Nanobody substitutions against a Nudix hydrolase domain-containing protein from Pseudomonadota

Target, the Nudix hydrolase domain-containing protein: MSVDKACPVVLRRREILEILAFEHPLAGLQLVKGSVEPGEPTDVAAARELFEEAGIQGTAVRALGTWRAPATGHLWAFHECHVAQPLPETWVHHAEDDGGHEFRFFWHPLMSEPGAAWHQLFKDALGFIRLSLATPD

Starting binder, a nanobody numbered sequentially from its first residue: EVQLVESGGGLVQPGGSLRLSCTASGMISRITRMGWYRQAPGNQRELAATILRGGSTNYADSVKGRFTISRDKNTVYLQMNSLKPEDTAVYYCHLKARTNPIDKPSYWGQGTQVTVSS

Modelled complex:
């Protein structure tokens, strides 16, 4: 059982629970994710991708489960990640590993239905995250 | 199509040096990370070194201070100094390229053997 992708889930609570997301200028709204490398634990991969894609140092604190993305067949591992420093309401990250595009980070109310601006793959991933967080032990 | 061509492996005595190189063809402007992984017999493939497009590097603890990764456009190098028998492995060139706006797939070379033996 090989995990293909790690997805760091960064949450904050204001009046409601919100999840960190970003806008890709060409592909719309997404969550941070990336490939698990050979020999890499999935919690480590989640924190690494958070740093590479968003510039944020965080620590995986809770496994939220795995999900097979229907469109790609990839198996994703989701990890809630804690970030010790305060984060802004929005910011722009110049991704070193993207051909000059700027990623605009923002907070999405977790229970709000994702609109048409969201890429469908990430609408589906949000659905899994909601189910995982809504299910008590 | 991204193709990776590796060279520079071989047999060397302990304490010796080797320089690996790997040249990528294809989607050169989309390469976001290049690096080297290694796999000894019976072990999992493990990270040795990576370099991001902006020049940031990361090394496995086992090679820090002895290996140096560098990049010139679509070619990545691994300078391996003070080689030890435990460095014996097949070394794989690795890159990630943002070939679509939601993914950065990995691409791998065929591997080059490094053997450190007296």
């Amino acid at each position: 059982m090989s995990v293909d992708k790690a997805c760091p889930v960064v949450l904050r609570r204001r009046e409601i629970l919100e999840i960190l997301a970003f806008e890709h200028p060409l592909a719309g709204l997404q969550l941070v994710k990336g490939s698990v490398e050979p020999g890499e634990p999935t919690d480590v991969a989640a924190a690494r991708e958070l740093f590479e894609e968003a510039g944020i140092q965080g620590t995986a604190v809770r496994a939220l489960g795995t999900w097979r993305a229907p469109a790609t067949g990839h198996l994703w591992a989701f990890h809630e990640c804690h970030v010790a420093q305060p984060l802004p309401e929005t910011w722009v990250h110049h991704a070193e590993d993207d051909g000059g595009h700027e990623f605009r980070f923002f907070w999405h109310p977790l229970m709000s239905e994702p609109g048409a601006a969201w890429h469908q793959l990430f609408k589906d991933a949000l659905g899994f995250i909601r189910l995982s967080l809504a299910t008590p032990d | 199509e991204v193709q990776l061509v590796e060279s520079g492996g071989g047999l060397v005595q302990p304490g010796g040096s080797l320089r690996l190189s790997c040249t990528a063809s294809g989607m050169i402007s989309r390469i976001t990370r290049m690096g080297w992984y290694r796999q000894a017999p019976g072990n999992q493939r493990e990270l040795a070194a990576t370099i991001l497009r902006g020049g940031s590097t990361n090394y496995a603890d086992s090679v820090k201070g002895r290996f140096t990764i560098s990049r010139d456009k679509n070619t990545v190098y691994l300078q391996m100094n003070s080689l030890k028998p435990e460095d014996t492995a097949v070394y794989y060139c690795h890159l990630k390229a943002r070939t679509n706006p939601i993914d950065k797939p990995s691409y791998w070379g065929q591997g080059t053997q490094v053997t450190v033996s007296s």

The structures and the binding effects described here are all computed; nothing has been measured.

1. The first mutant carries two substitutions, T32V in CDR1 and S56V in CDR2. In the starting binder, Thr32 sits against target Asp97, while Ser56 has no steady contact with the target. The predicted call on the pair: it enhances binding, so both valines are carried forward. In the model, Val32 leaves Asp97 and only grazes target Glu52, and Val56 still contacts nothing steadily. Elsewhere, the side chain of binder Lys104 gains a hydrogen bond to the backbone of target Lys33. These contacts don't clearly explain the gain, and the two substitutions can't be separated.

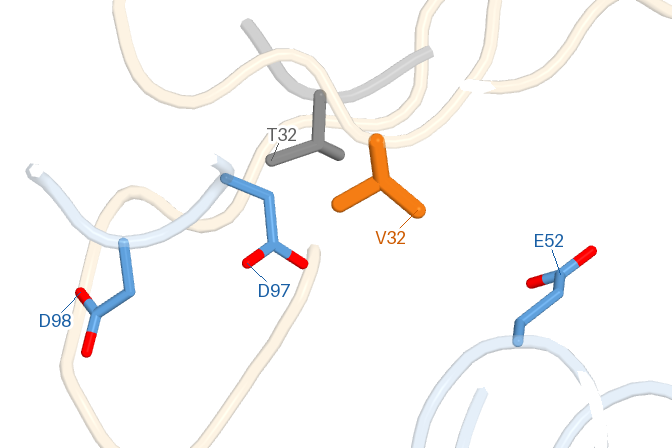
Close-up of T32V, with the old side chain in gray, the new one in orange and target residues Glu52, Asp97 and Asp98 in blue. Only one of the repeated predictions is pictured each time, with dashes for its possible hydrogen bonds; the text follows the consensus of the predictions, so the two can differ.

2. The next mutant tests R53S in CDR2. In the parent, Arg53 makes only loose contact with target His93 and His94. According to the structural model, R53S increases predicted binding to the target, and it joins the parent. Ser53 lies against target Asp97 and its side chain hydrogen-bonds to that residue's backbone. Nearby, binder Arg30 exchanges a salt bridge with target Asp98 for one with Asp97, and adds a hydrogen bond to His101. Binder Leu52 and Pro101 give up contacts with target Phe51 and His24, respectively. A likely reason for the gain is that a small polar side chain suits the surface around Asp97 better than a long charged one.

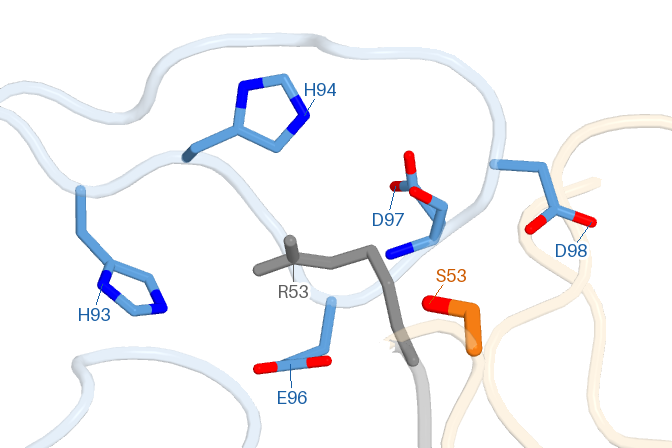
Close-up of R53S, with target residues His93, His94, Glu96, Asp97 and Asp98.

3. Two neighboring CDR1 substitutions come together here, S29K and R30E. Ser29 has no steady target contact in the parent, whereas Arg30 forms a salt bridge with target Asp97, hydrogen-bonds to His101 and also touches Gly99. The double mutant is predicted to show weaker binding than the parent, which is kept. Lys29 reaches target Gly99 and Gly100 only loosely, and Glu30 rests against Ala95 and Phe103. Binder Ser53 loses its contacts with Asp97, and framework Arg71 loses a salt bridge with Asp98. The loss of this polar network around the two aspartates probably contributes, but the pair doesn't show which substitution is responsible.

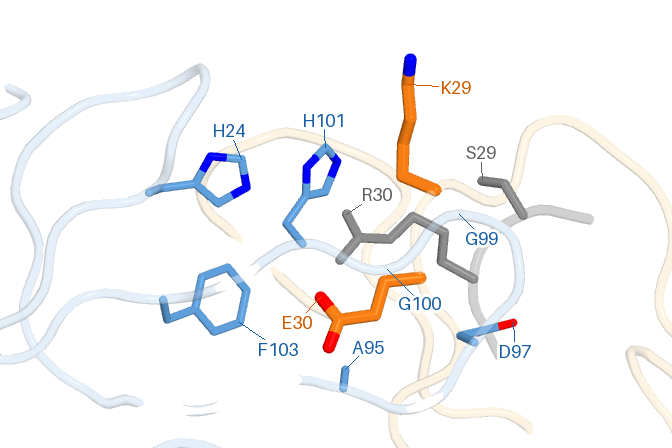
Close-up of S29K and R30E, with target residues His24, Ala95, Asp97, Gly99, Gly100, His101 and Phe103.

4. This mutant combines R33G in CDR1 with H94I in CDR3. Arg33 forms salt bridges with target Glu37 and Glu52, although it also lies close to the like-charged Arg48. His94 touches Glu37 lightly. The two substitutions are predicted to leave the binder holding the target far less tightly, and neither is kept. Gly33 makes no steady contact, and Ile94 touches Glu37 as lightly as His94 did. Binder Lys96 picks up a salt bridge with Glu52, but binder Tyr37, Ser53 and Lys104 each lose a contact. The likeliest reason is that glycine has no charged side chain to offer the glutamates, though H94I may add to the loss.

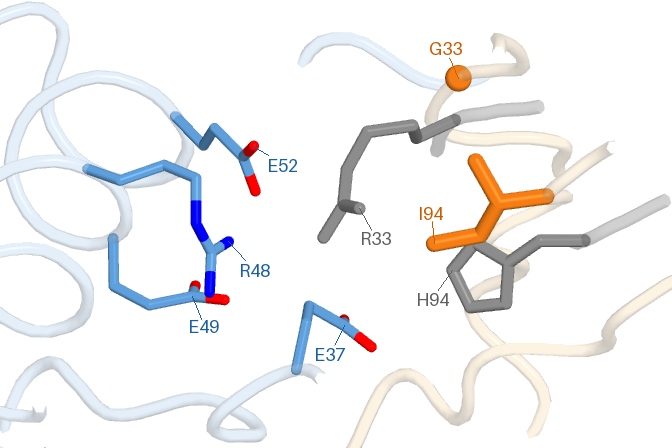
Close-up of R33G and H94I, with target residues Glu37, Arg48, Glu49 and Glu52.

5. L52A in CDR2 is paired with K96N in CDR3. Leu52 lies against target Glu52. Lys96 forms salt bridges with Glu37 and Glu49 but sits near the positive charge of Arg48. The predicted call on this double mutant: it enhances binding, and both substitutions become part of the parent. Ala52 has no steady target contact, and Asn96 only brushes Ser35 and Glu37. Binder Arg30 moves its salt bridge from Asp97 to Glu53 and settles against Ala95, while Val32 now rests on Glu52. The gain comes despite two lost salt bridges; relief of the repulsion between Lys96 and Arg48 may help, but the share due to L52A is unknown.

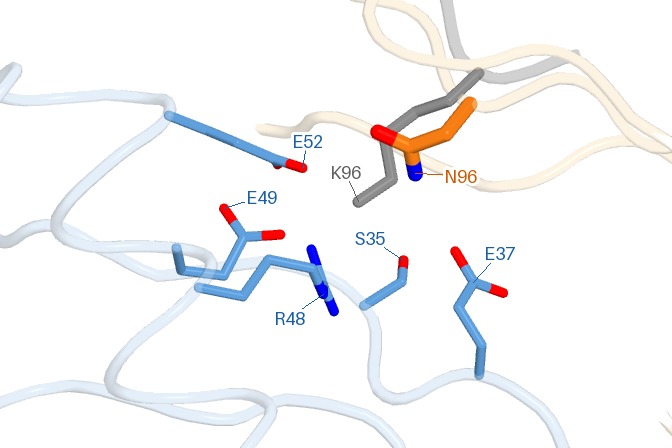
Close-up of K96N, with target residues Ser35, Glu37, Arg48, Glu49 and Glu52.

6. R30E is now tried alone, in a parent where Arg30 bridges target Glu53 and lies against Ala95. According to the structural model, R30E leaves predicted binding to the target essentially unaffected, and the parent stays as it is. Glu30 keeps the contact with Ala95 but gives up the salt bridge. Binder Lys104 also no longer sits close to the like-charged Arg48. The bridge from Arg30 to Glu53 therefore seems to contribute little to predicted binding, even though glutamate places a negative charge in an acidic neighborhood.

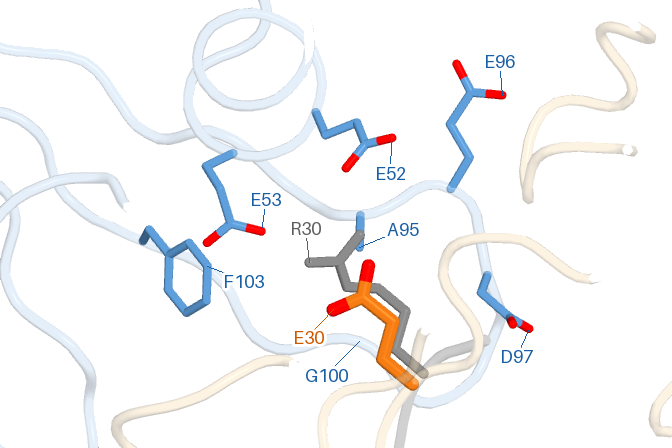
Close-up of R30E, with target residues Glu52, Glu53, Ala95, Glu96, Asp97, Gly100 and Phe103.

7. R33K keeps the positive charge at position 33 but changes the group that carries it. In the parent, Arg33 bridges target Glu37, Glu49 and Glu52, and lies against Arg48 despite the like charge. The R33K mutant is expected to show far weaker binding than the parent, which is retained. Lys33 keeps only the salt bridge with Glu37 and remains near Arg48. Binder Val32 loses its contact with Glu52, and His94 loses both its hydrogen bond to Glu37 and its packing there. Positive charge alone is apparently not enough; arginine's larger charged group can serve several glutamates at once.

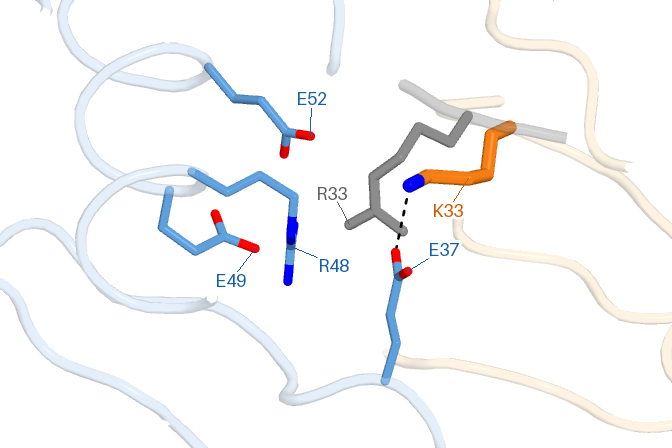
Close-up of R33K, with target residues Glu37, Arg48, Glu49 and Glu52.

8. R30L in CDR1 is combined with R98D in CDR3. Both arginines form salt bridges with target Glu53 in the parent; Arg30 also touches Ala95, and Arg98 lies against Phe103. This double mutant is predicted to bind the target much less tightly, and the parent is unchanged. The model doesn't place the mutant reliably on the target, so no new contacts can be read for Leu30 or Asp98. A plausible reason is that aspartate at position 98 would face Glu53 with a like charge, but the effect of R30L isn't isolated.

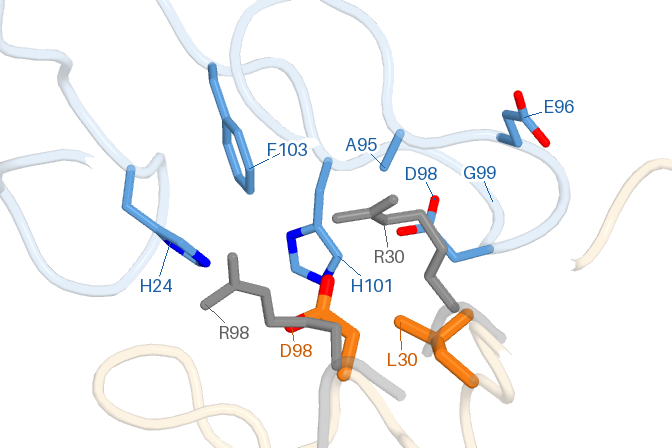
Close-up of R30L and R98D, with target residues His24, Ala95, Glu96, Asp98, Gly99, His101 and Phe103.

9. This mutant joins R30E to N96K, which restores the original lysine in CDR3. Arg30 bridges target Glu53 and touches Ala95; Asn96 makes light contact with Ser35 and Glu37. The predicted call: the pair sharply reduces binding, and it is not carried forward. Glu30 rests against Gly100. Lys96 bridges Glu49 and Glu52 but again sits near Arg48, while binder Val32, Arg33 and His94 lose contacts with Glu52, Arg48 and Glu37 respectively. Since R30E alone is nearly neutral, suspicion falls on Lys96, whose charge may disturb the arrangement around Arg48.

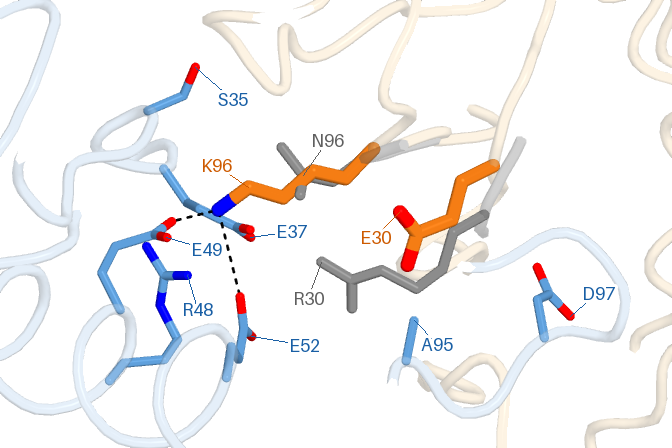
Close-up of R30E and N96K, with target residues Ser35, Glu37, Arg48, Glu49, Glu52, Ala95 and Asp97.

10. N96K returns, now with I102L, also in CDR3. Asn96 has its light contacts with target Ser35 and Glu37. Ile102 nestles against Gln30, His119 and Phe122, and its backbone hydrogen-bonds to Lys33. According to the structural model, this double mutant greatly decreases predicted binding to the target, so the parent stands. Lys96 bridges Glu37 and Glu49 and hydrogen-bonds to the backbone of Ser35, but lies near Arg48. Leu102 keeps the backbone bond and the His119 contact, without those to Gln30 and Phe122. Repulsion at Arg48 is again a possible cause, though the reduced packing of Leu102 can't be excluded here.

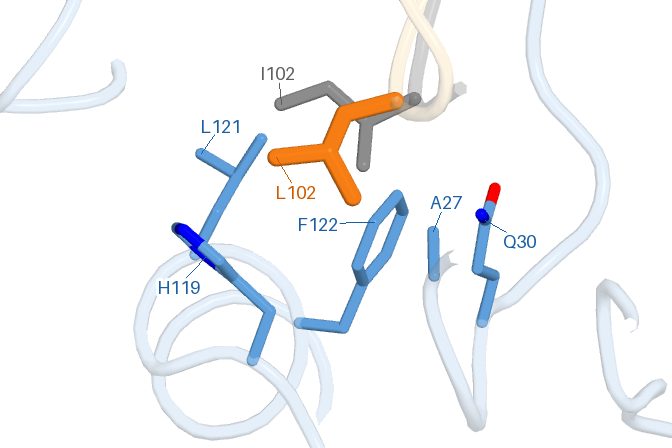
Close-up of I102L, with target residues Ala27, Gln30, His119, Leu121 and Phe122.

11. Here R33K is paired with I102L. Arg33 bridges target Glu37, Glu49 and Glu52, while Ile102 packs against Gln30, His119 and Phe122. The double mutant is predicted to show far weaker binding than the parent, which remains in place. Lys33 bridges only Glu52 and stays near Arg48. Leu102 contacts Ala27, His119 and Phe122 and keeps its backbone hydrogen bond to Lys33 of the target. Because R33K alone has a similarly large predicted cost, the lost glutamate bridges are the likely main cause; what I102L adds is unclear.

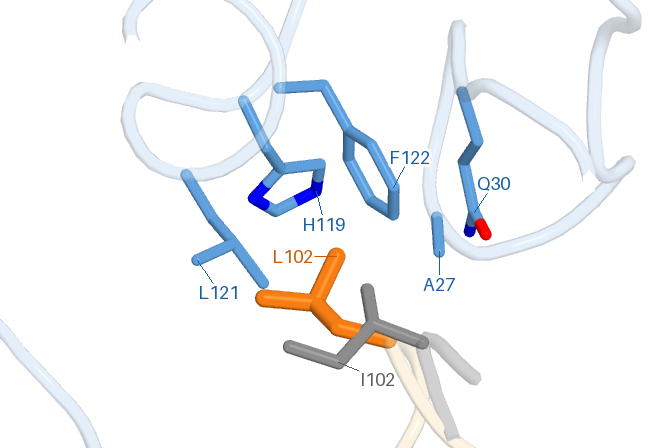
Close-up of I102L in the mutant with R33K, with target residues Ala27, Gln30, His119, Leu121 and Phe122.

12. N96K now comes with D103E, which lengthens an acidic CDR3 side chain. Asn96 touches target Ser35 and Glu37 lightly, and Asp103 forms salt bridges with Lys5 and Lys33. The pair is predicted to leave the binder holding the target much less tightly, and neither substitution is adopted. Glu103 keeps both lysine bridges, and Lys96 bridges Glu37. However, binder Arg30 loses its bridge to Glu53, and His94 loses its contacts with Glu37. The retained charge pairs don't account for the large drop, and the two substitutions can't be told apart.

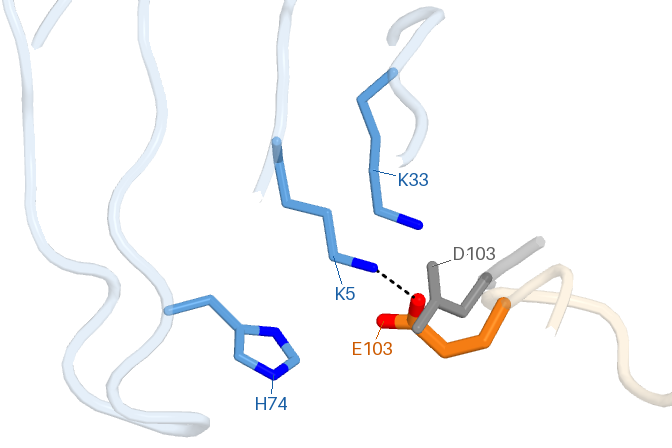
Close-up of D103E, with target residues Lys5, Lys33 and His74.

13. R98V and D103Q remove two charges from CDR3. In the parent, Arg98 bridges target Glu53 and lies against Phe103, while Asp103 bridges Lys5 and Lys33. The predicted call on the double mutant: it strongly reduces binding, and the parent is kept. The model gives no dependable placement, so the contacts of Val98 and Gln103 remain unknown. Neither new side chain carries a charge, so the likely reason is the loss of salt bridges at one or both positions.

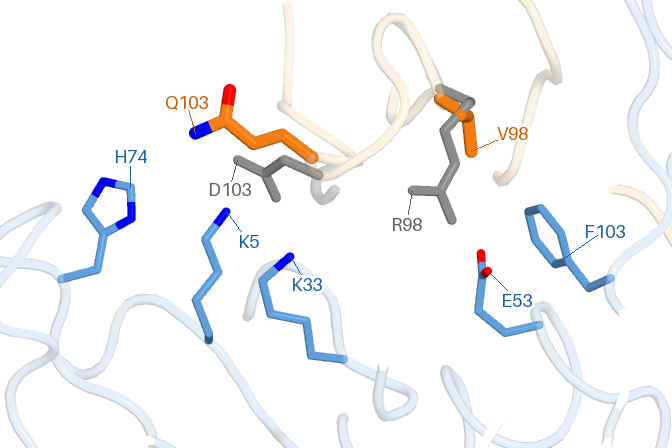
Close-up of R98V and D103Q, with target residues Lys5, Lys33, Glu53, His74 and Phe103.

14. This mutant combines R30E with D103E. Arg30 bridges target Glu53 and touches Ala95; Asp103 bridges Lys5 and Lys33. According to the structural model, the pair decreases predicted binding to the target, and the parent is unchanged. Glu30 keeps the Ala95 contact, and Glu103 keeps both salt bridges. With R30E nearly neutral alone, D103E is the more likely source of the loss. The contacts don't show why, though the extra length of glutamate may fit less well.

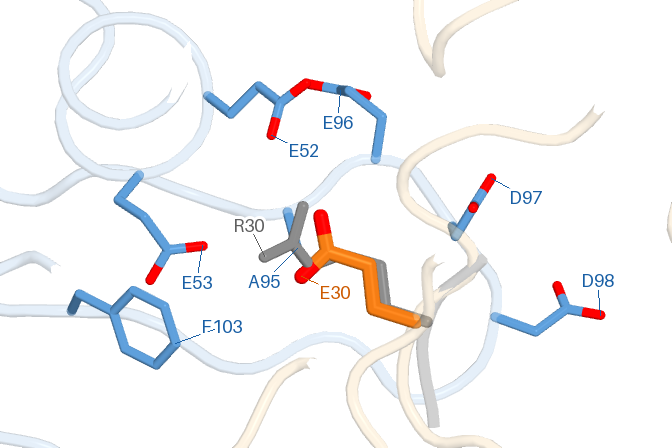
Close-up of R30E in the mutant with D103E, with target residues Glu52, Glu53, Ala95, Glu96, Asp97, Asp98 and Phe103.

15. S29Y in CDR1 is joined by N96L in CDR3. Ser29 lightly touches target Asp98 and His101, and Asn96 does the same with Ser35 and Glu37. The double mutant is expected to show far weaker binding than the parent, which is retained. Its placement on the target is too uncertain for new contacts to be described. Leucine can't replace asparagine's polar side chain, and tyrosine is much bulkier than serine; either change could contribute.

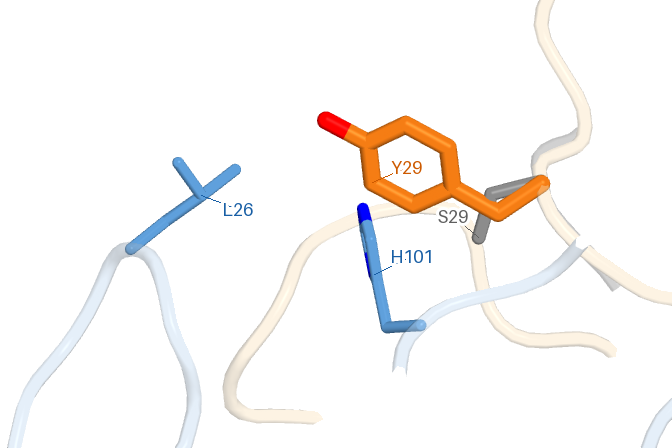
Close-up of S29Y laid onto the earlier design's pose, with target residues Leu26 and His101.

16. This mutant pairs R30E with I102L. Arg30 bridges target Glu53 and touches Ala95, while Ile102 packs against Gln30, His119 and Phe122. The double mutant is predicted to bind the target about as tightly as the parent, which is not replaced. Glu30 contacts Ala95 and Gly100. Leu102 keeps its backbone hydrogen bond to Lys33 and its contact with His119, but the backbone of binder Pro101 loses a hydrogen bond to His24. Leucine is similar to isoleucine in size and greasiness, which may be why the exchange is tolerated here.

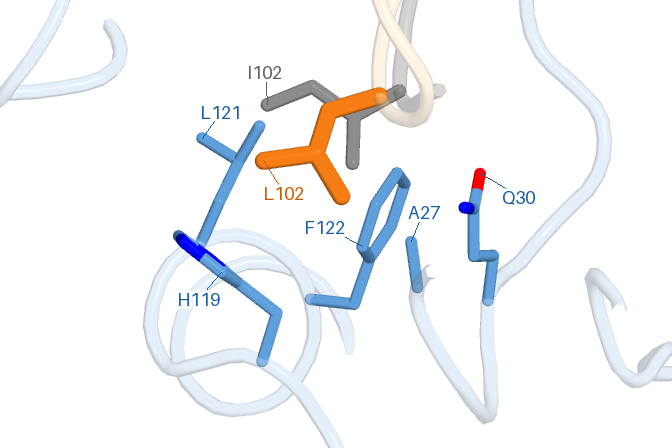
Close-up of I102L in the mutant with R30E, with target residues Ala27, Gln30, His119, Leu121 and Phe122.

The best design overall is the parent established by the fifth mutant, carrying T32V, L52A, R53S, S56V and K96N. Its predicted binding is far better than that of the starting nanobody.

Best design: EVQLVESGGGLVQPGGSLRLSCTASGMISRIVRMGWYRQAPGNQRELAATIASGGVTNYADSVKGRFTISRDKNTVYLQMNSLKPEDTAVYYCHLNARTNPIDKPSYWGQGTQVTVSS

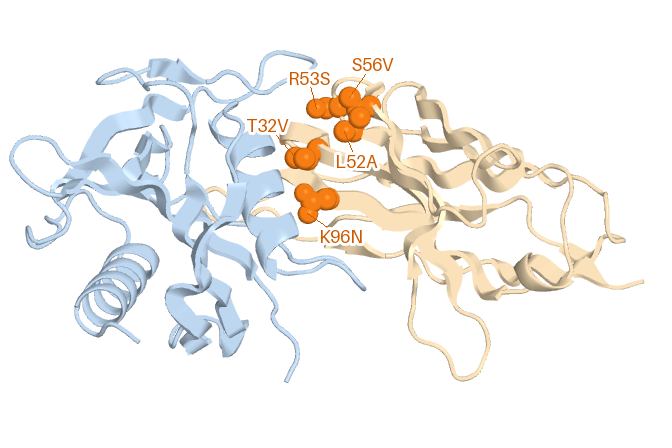
The whole final complex, with the target in pale blue, the binder in pale orange and the side chains that differ from the start as orange spheres.

For this target, the predictions favor a binder that meets a cluster of glutamates with well-placed positive charge. Position 33 is the clearest case: it wants arginine, which bridges Glu37, Glu49 and Glu52, and even lysine is predicted to be far weaker. Position 98 also appears to want arginine, facing Glu53 and Phe103, although both substitutions there were tested with partners.

More positive charge is not always better. Near Arg48, position 96 seems to prefer a small polar asparagine; every mutant that brings lysine back is predicted to be much weaker, though always in company. Leucine there also fares badly in the predictions, alongside S29Y.

Position 103 should carry a negative charge for Lys5 and Lys33, probably as aspartate, since both mutants with glutamate are predicted to fall short despite keeping the bridges. Position 102 needs a greasy side chain against His119 and its neighbors; isoleucine is the safe choice and leucine looks tolerable. At position 53, serine is favored over arginine beside Asp97. Position 30 is permissive in the best design, where arginine and glutamate are predicted to perform about equally.

The things to avoid, as far as the predictions go, are losing Arg33, placing lysine next to Arg48 at position 96, and removing the charges at positions 98 and 103 together. The valines at 32 and 56 and the alanine at 52 belong to the best design, but their separate contributions remain unknown.